User: The target is a 1,4-alpha-glucan branching enzyme from Pseudomonadota.

Target sequence: MSSANSTKDHDKIKSWIEKHDGKPAIVKGTEDDGDGAGLLRVKFSNDDDLEEVEWQEFFSTFDESDLSFLYQDDKDSRFFKFVKGH

Starting minibinder: ESFLERIKRIMDKGYSPGGPDVSYAKAMIPMMDALIKEARLDSEAGREVRRVARKLRREFKRLLREEASDEEEMRAHNEFEREMNAIIRKYQ

Here is the predicted structure of the unmutated complex.
């Protein structure tokens, strides 16, 4: 069992998401909302309420919101969290 | 769409924890509820899915109430994934 890791490194985050067949996303219909922090998601299904966005937009929102990405180095685990700060 | 395909779809659709202001445990409870509802059939696979979903729903509610650490949430998630994948492999 791997320990959880925390990172702000865009390349690590992108690599993890893609390795688990995810896509960068936001909640549908919220692309114009002022505060984007609560809107970021990772999309694992085509049949959901999430809208895929470009990595540039995803990471812009991520950085502006002062988020970190909590994850595991385990191909079989899709556990992740967006966490404030740190 | 088969029962197991619907179960997988629920897991994929519901597995998108909210942003930083949403507890991971709180985000997982709706997935547990959806799994219990989908698994209402009187079948071995359905009973096993309900058992796991009820167990983990109880666990996530406890973690939410106790404001559990990220490590505790991670362990509960990994148990959920492990048990559900085992059911899927068994009946696939």
């Amino acid at each position: 069992m791997s320990s959880a890791n925390s990172t702000k490194d865009h390349d690590k985050i992108k690599s993890w998401i893609e390795k688990h067949d995810g896509k960068p996303a936001i909640v549908k219909g919220t692309e114009d909302d002022g505060d984007g922090a609560g809107l970021l998601r990772v999309k694992f299904s085509n049949d959901d309420d999430l809208e895929e966005v470009e990595w540039q937009e995803f990471f812009s929102t991520f950085d502006e919101s002062d988020l970190s990405f909590l994850y595991q180095d385990d191909k079989d685990s899709r556990f992740f969290k967006f966490v404030k700060g740190h | 769409e088969s029962f197991l395909e619907r179960i997988k779809r629920i897991m994929d659709k519901g597995y998108s924890p909210g942003g930083p202001d949403v507890s991971y445990a709180k985000a997982m409870i709706p997935m547990m509820d959806a799994l219990i509802k989908e698994a209402r059939l009187d079948s071995e696979a359905g009973r096993e899915v309900r058992r796991v979903a009820r167990k983990l729903r109880r666990e996530f509610k406890r973690l939410l109430r106790e404001e559990a650490s990220d490590e505790e949430e991670m362990r509960a998630h990994n148990e959920f994934e492990r048990e559900m994948n085992a059911i899927i492999r068994k009946y696939q």

Expert: All structures and binding effects here are computed, not measured.

User: Does changing the binder's tyrosine 15 to phenylalanine and glutamate 81 to glutamine cost any binding?

Expert: No, predicted binding holds. In helix 1, Phe15 still packs against target Phe44 and Arg78, but loses tyrosine's Phe80 contact and hydrogen bonds to the target backbone. In helix 4, Gln81 gives up a salt bridge and hydrogen bond to Arg78. New contacts from binder His77 to Arg78 may compensate. The parent sequence stays.

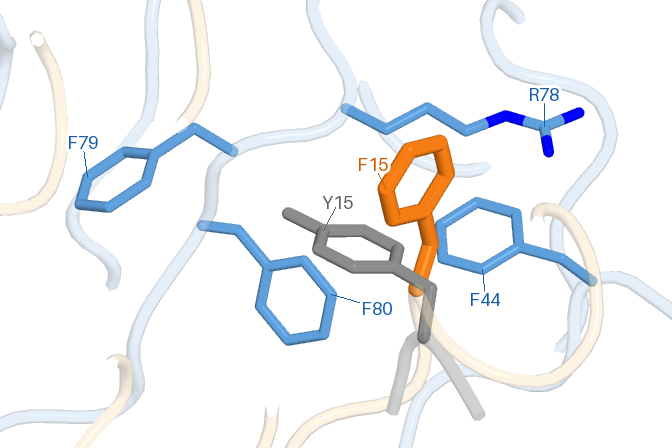
Tyrosine 15 to phenylalanine near Phe44, Arg78 and Phe80, with old side chains gray, new ones orange and target residues blue. In every panel, a dashed line is a polar contact in that particular model; the text counts only contacts that most of the models share.

User: Any binding benefit from glutamate 73 to arginine?

Expert: None; it is a large predicted liability, with no reliable bound arrangement. Glu73 in helix 4 forms a salt bridge with target Lys81, so reversing its charge probably turns attraction into repulsion.

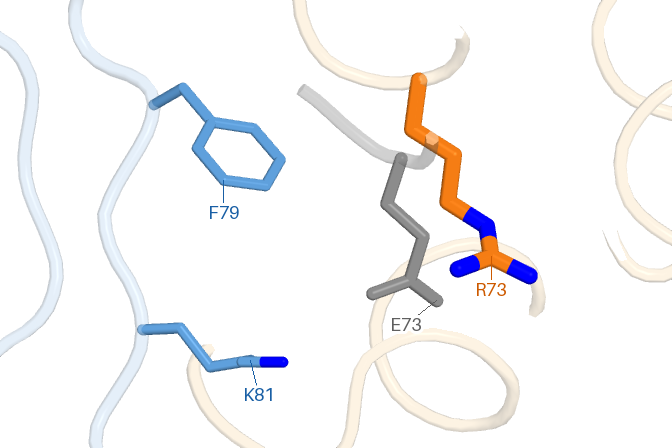
Glutamate 73 to arginine beside target Phe79 and Lys81.

User: Which way does binding move with glutamate 81 to methionine?

Expert: Downward, in the prediction. Glutamate pairs with target Arg78 and hydrogen-bonds to its backbone, whereas methionine only grazes Asp76. This site seems to prefer a polar side chain.

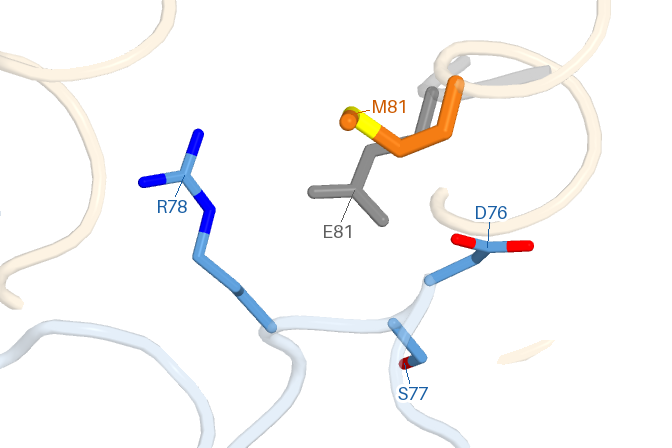
Glutamate 81 to methionine beside target Asp76, Ser77 and Arg78.

User: Do aspartate 12 to glutamate and glutamate 81 to phenylalanine weaken the interaction?

Expert: Yes, it is predicted to weaken. Both positions lose their salt bridges to target Arg78. The longer Glu12 in helix 1 just brushes Ser45, and Phe81 finds no lasting partner. Either replacement could be responsible.

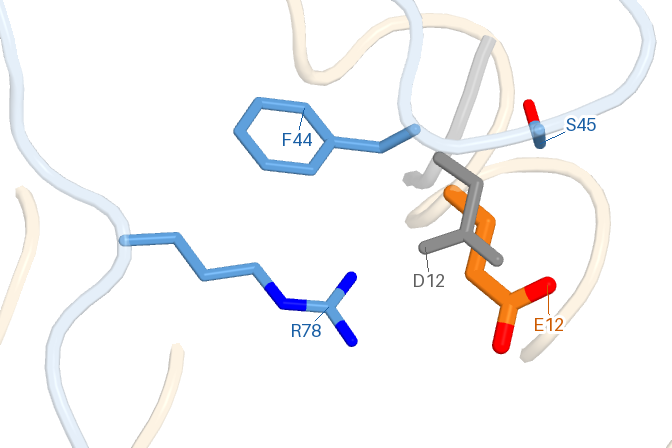
Aspartate 12 to glutamate near target Phe44, Ser45 and Arg78.

User: Evaluate glutamate 71 to asparagine: better binder, worse or equivalent?

Expert: Equivalent, as modelled. Glu71 in helix 4 hardly reaches target Ala4. Asparagine rests against Ser3 and hydrogen-bonds to the Ala4 backbone, but these contacts apparently add little, and the replacement is not kept.

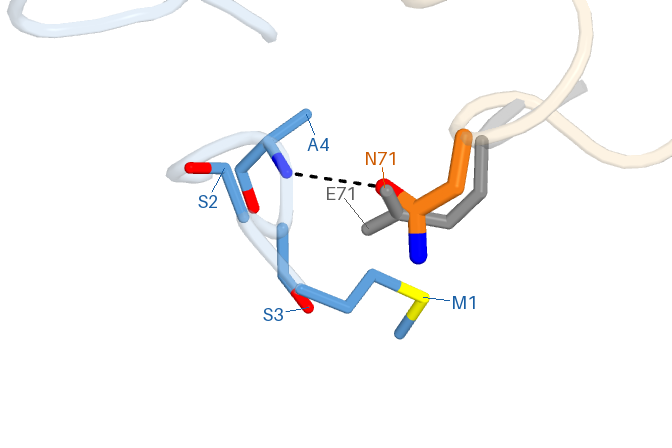
Glutamate 71 to asparagine beside target residues Met1 to Ala4.

User: Is there a cost to combining tyrosine 15 to aspartate, glycine 19 to aspartate and methionine 74 to threonine?

Expert: Yes, a large predicted loss, with no dependable placement on the target. The variant removes the ring lying against target Phe44, Arg78 and Phe80, adds charge to a loop near Leu40 and Phe82, and shortens the helix 4 side chain touching Ala4, Gln72 and Phe79. Their separate effects are unresolved.

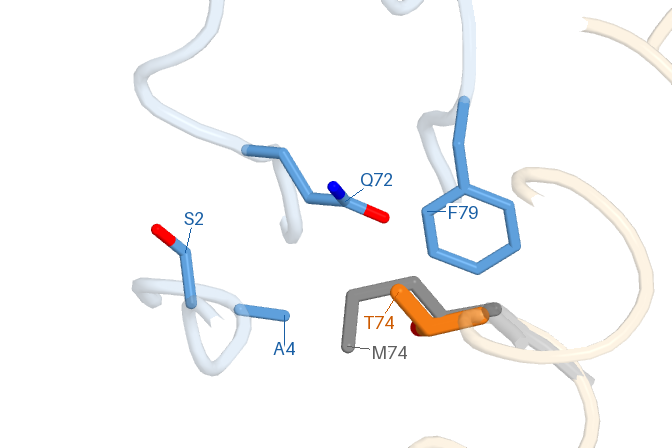
Methionine 74 to threonine near target Ala4, Gln72 and Phe79.

User: Any benefit from proline 20 to serine with aspartate 70 to leucine?

Expert: None; predicted binding falls. The loop's Pro20 sits against target Leu67, Phe82, Val83 and Lys84, while serine makes only a backbone hydrogen bond with Ala37. Leu70 in helix 4 reaches target Phe79 but forfeits the Lys81 salt bridge. Lost nonpolar packing and lost charge pairing may both matter.

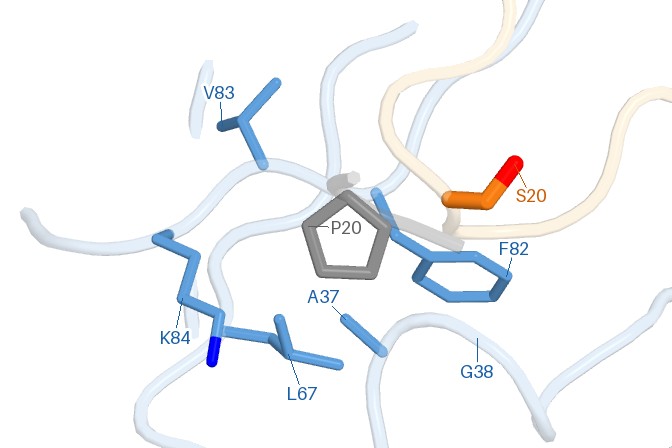
Proline 20 to serine near target Ala37, Leu67 and Phe82.

User: Which direction does binding take with proline 17 to lysine, proline 20 to tyrosine and glutamate 81 to glutamine?

Expert: Upward: predicted binding improves, and this becomes the parent sequence. Tyr20 lies against target Leu39, Leu67 and Phe82 and hydrogen-bonds to Ser65. Position 17, in helix 1, shifts from Phe80 to Arg41, which also gains a salt bridge with binder Asp21. Gln81 trades its salt bridge for an added hydrogen bond to the target's Asp76 backbone, keeping the one to Arg78. No single replacement can take the credit.

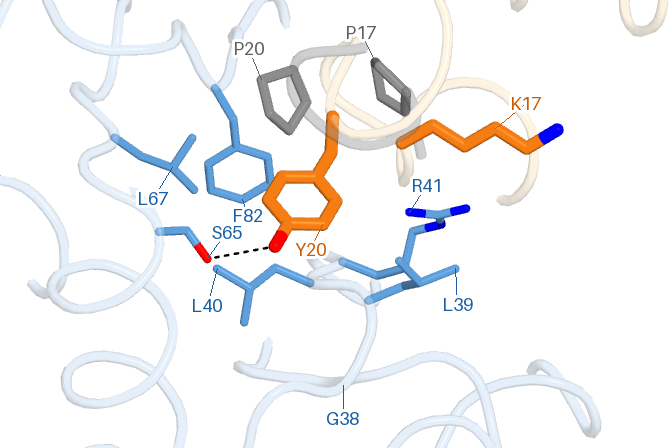
Proline 20 to tyrosine and proline 17 to lysine near target Arg41, Ser65, Leu67 and Phe82.

User: Do aspartate 12 to valine and glycine 18 to aspartate weaken the interaction?

Expert: Yes, the predicted weakening is severe. Valine cannot keep the salt bridge to target Arg78, and binder Tyr15 slips off Phe44 and Arg78. In the loop, Asp18 swaps glycine's backbone hydrogen bond with target Phe82 for one to Arg41. Together they seem to unsettle this stretch of the binder.

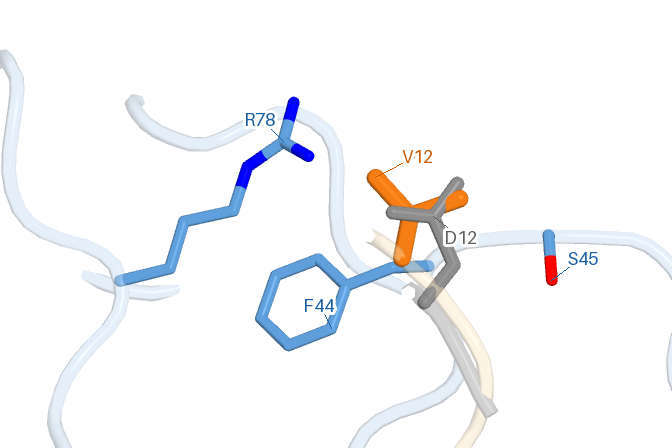
Aspartate 12 to valine near target Phe44, Ser45 and Arg78.

User: Evaluate lysine 17 to asparagine, glycine 18 to phenylalanine and methionine 74 to alanine together.

Expert: A worse binder, by prediction. Asn17 meets target Arg41 through a backbone hydrogen bond instead of packing, and Phe18 exchanges the Phe82 hydrogen bond for contact with Phe80. Ala74 keeps Phe79 but no longer reaches Ala4 or Gln72. Binder Gln81 also loses both hydrogen bonds, so several causes are plausible.

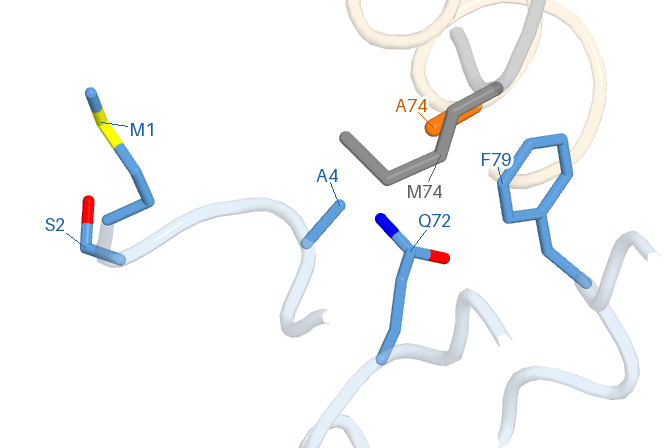
Methionine 74 to alanine near target Ala4, Gln72 and Phe79.

User: Does glutamine 81 to leucine cost us anything?

Expert: Yes, predicted binding drops. Leucine touches target Asp76 and Ser77 but cannot reproduce glutamine's hydrogen bonds, and nearby binder His77 and Asn78 each lose one too. As with methionine, a nonpolar side chain appears ill-suited to this polar loop.

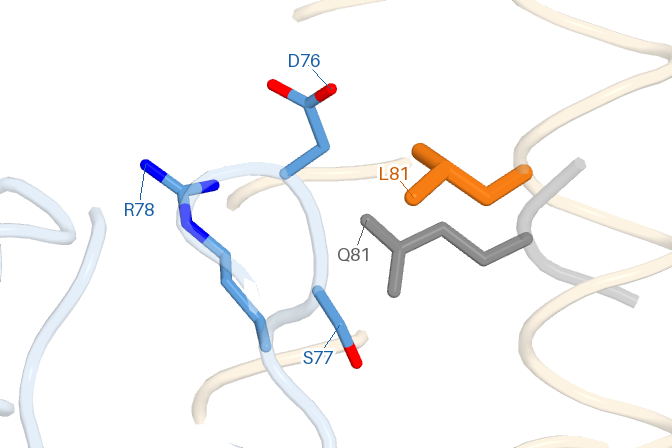
Glutamine 81 to leucine beside target Asp76, Ser77 and Arg78.

User: Any benefit from tyrosine 20 to phenylalanine?

Expert: Yes, a predicted benefit, making this the parent sequence. Without the hydroxyl, the hydrogen bond to target Ser65 goes, and the ring moves from Leu39 to Ala37 and Gly38 while keeping Leu67 and Phe82. Binder Gly19 gains backbone hydrogen bonds with Phe80 and Phe82. A nonpolar ring may seat the loop better, even though binder Asp21 loses its salt bridge.

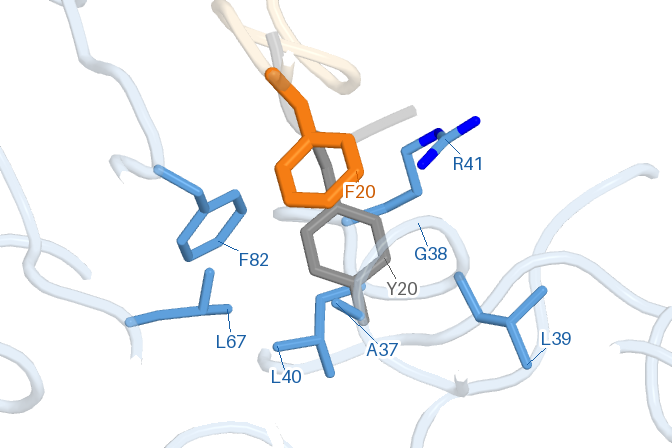
Tyrosine 20 to phenylalanine near target Ala37, Gly38, Leu67 and Phe82.

User: For glutamate 71 to aspartate, which way does binding go?

Expert: Neither way, as computed, so the parent sequence stands. Glutamate has no stable partner here, while aspartate touches target Ser3 and hydrogen-bonds to the Ala4 backbone. As with asparagine, these contacts seem incidental.

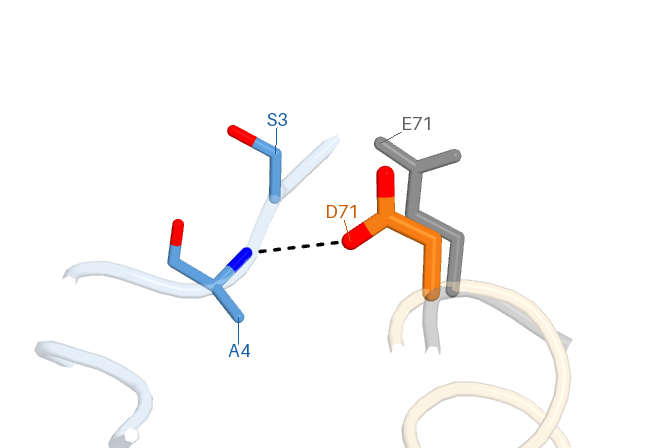
Glutamate 71 to aspartate beside target Ser3 and Ala4.

User: Do glycine 18 to isoleucine and asparagine 85 to aspartate weaken the interaction?

Expert: No, it is predicted to tighten, and both enter the parent sequence. Isoleucine packs against target Phe80, which glycine only skims. Binder Phe20 extends to Val83 and Lys84, and binder Ser16 hydrogen-bonds to the Phe44 backbone. Position 85 in helix 4 makes no steady contact either way. Better loop packing is a plausible cause, though Ile18 is not tested alone.

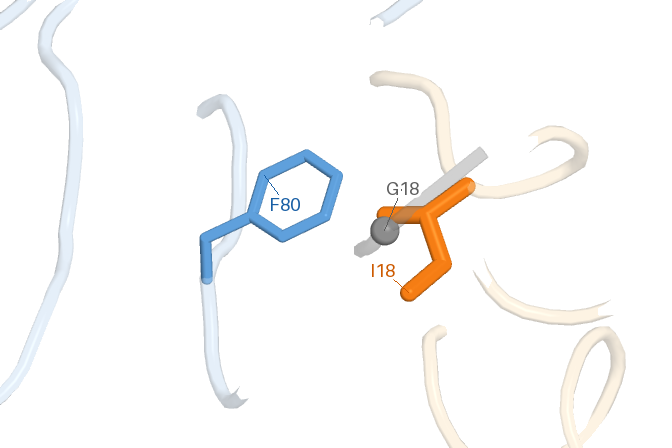
Glycine 18 to isoleucine beside target Phe80.

User: Is aspartate 12 to asparagine better, worse or equivalent?

Expert: Equivalent in the prediction, and not carried forward. Asparagine stays against target Phe44 and turns the Arg78 salt bridge into a hydrogen bond. A short polar side chain appears sufficient, even without charge.

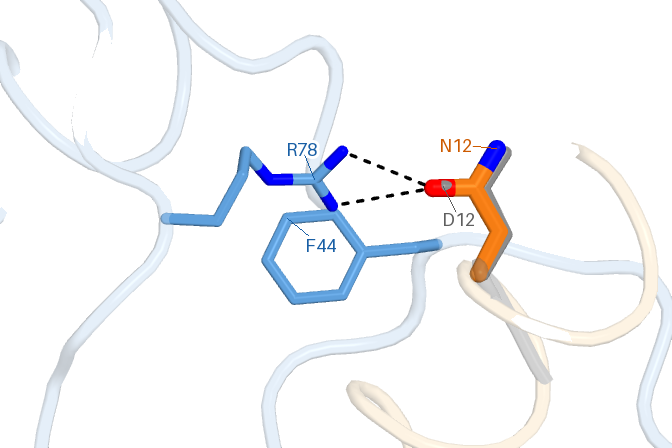
Aspartate 12 to asparagine beside target Phe44 and Arg78.

User: Does tyrosine 15 to aspartate, on its own, cost binding?

Expert: Yes, predicted binding is reduced. Aspartate still touches target Phe44 and gains a salt bridge to Arg78, but that apparently cannot replace a ring packed against both. Binder His77 also loses its hydrogen bond to the Phe79 backbone.

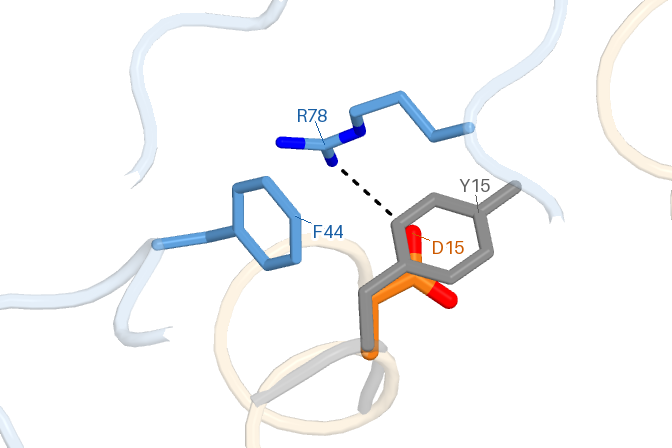
Tyrosine 15 to aspartate beside target Phe44 and Arg78.

User: Any benefit from phenylalanine 20 to proline with aspartate 21 to glycine?

Expert: No predicted benefit or harm, so the parent sequence stays. Proline keeps target Ala37, Leu67 and Phe82, exchanging Val83 and Lys84 for Gly38 and Leu40. Gly21 loses the Gly38 contact and the Arg41 salt bridge, which this parent sequence has regained. In this loop, neither the ring nor that bridge seems essential.

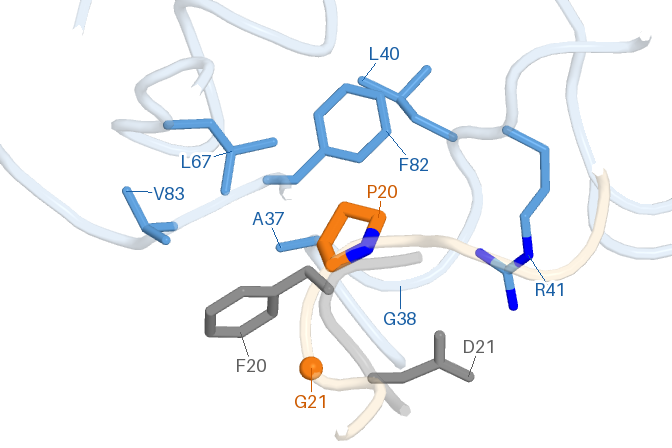
Phenylalanine 20 to proline and aspartate 21 to glycine near target Arg41, Leu67 and Phe82.

User: Which way does binding move with glutamine 81 to glutamate?

Expert: Downward: predicted binding deteriorates. Glutamate keeps the hydrogen bond to the target's Arg78 backbone and adds one to Ser77, but loses the one to Asp76 and forms no salt bridge. Glutamine's amide can donate to a backbone carbonyl, which a carboxylate cannot, and that may explain the preference in this parent sequence.

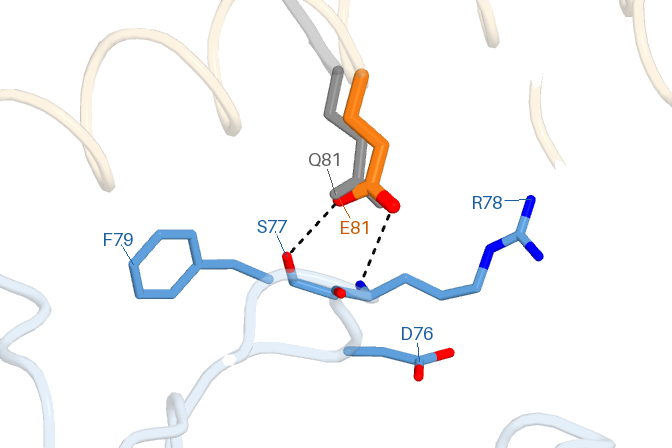
Glutamine 81 to glutamate beside target Asp76, Ser77 and Arg78.

User: Which design is best overall?

Expert: The one carrying Lys17, Ile18, Phe20, Gln81 and Asp85. It is predicted to bind far better than the starting design, with a confidently modelled interface.

Final sequence: ESFLERIKRIMDKGYSKIGFDVSYAKAMIPMMDALIKEARLDSEAGREVRRVARKLRREFKRLLREEASDEEEMRAHNEFQREMDAIIRKYQ

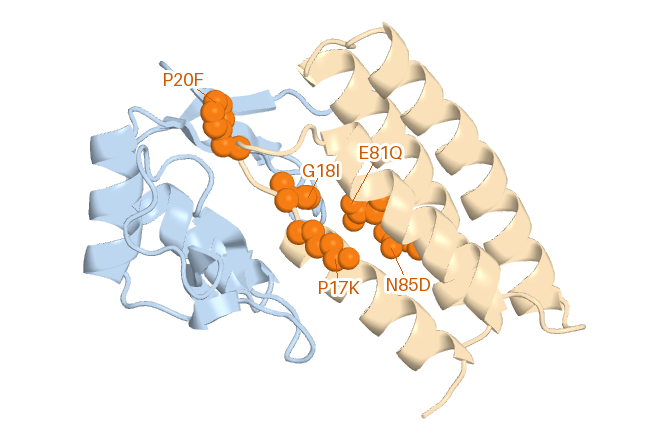
The final complex, with the target pale blue, the binder pale orange and changed side chains as orange spheres.

User: What does this target want from a binder?

Expert: The predictions favor nonpolar packing on its exposed phenylalanines: an aromatic ring at binder position 15 against Phe44 and Arg78, phenylalanine or proline at 20 against Leu67 and Phe82, and probably isoleucine at 18 against Phe80. Binder Tyr24, Met74 and His77 cover Phe79, though none is tested alone.

Around that packing, they favor aspartate or asparagine at 12 for target Arg78, acidic residues at 70 and 73 for target Lys81, and glutamine at 81 for the backbone of Asp76 and Arg78. They disfavor arginine at 73, aspartate at 15 and nonpolar side chains at 81, while extra contacts from position 71 bring no predicted gain.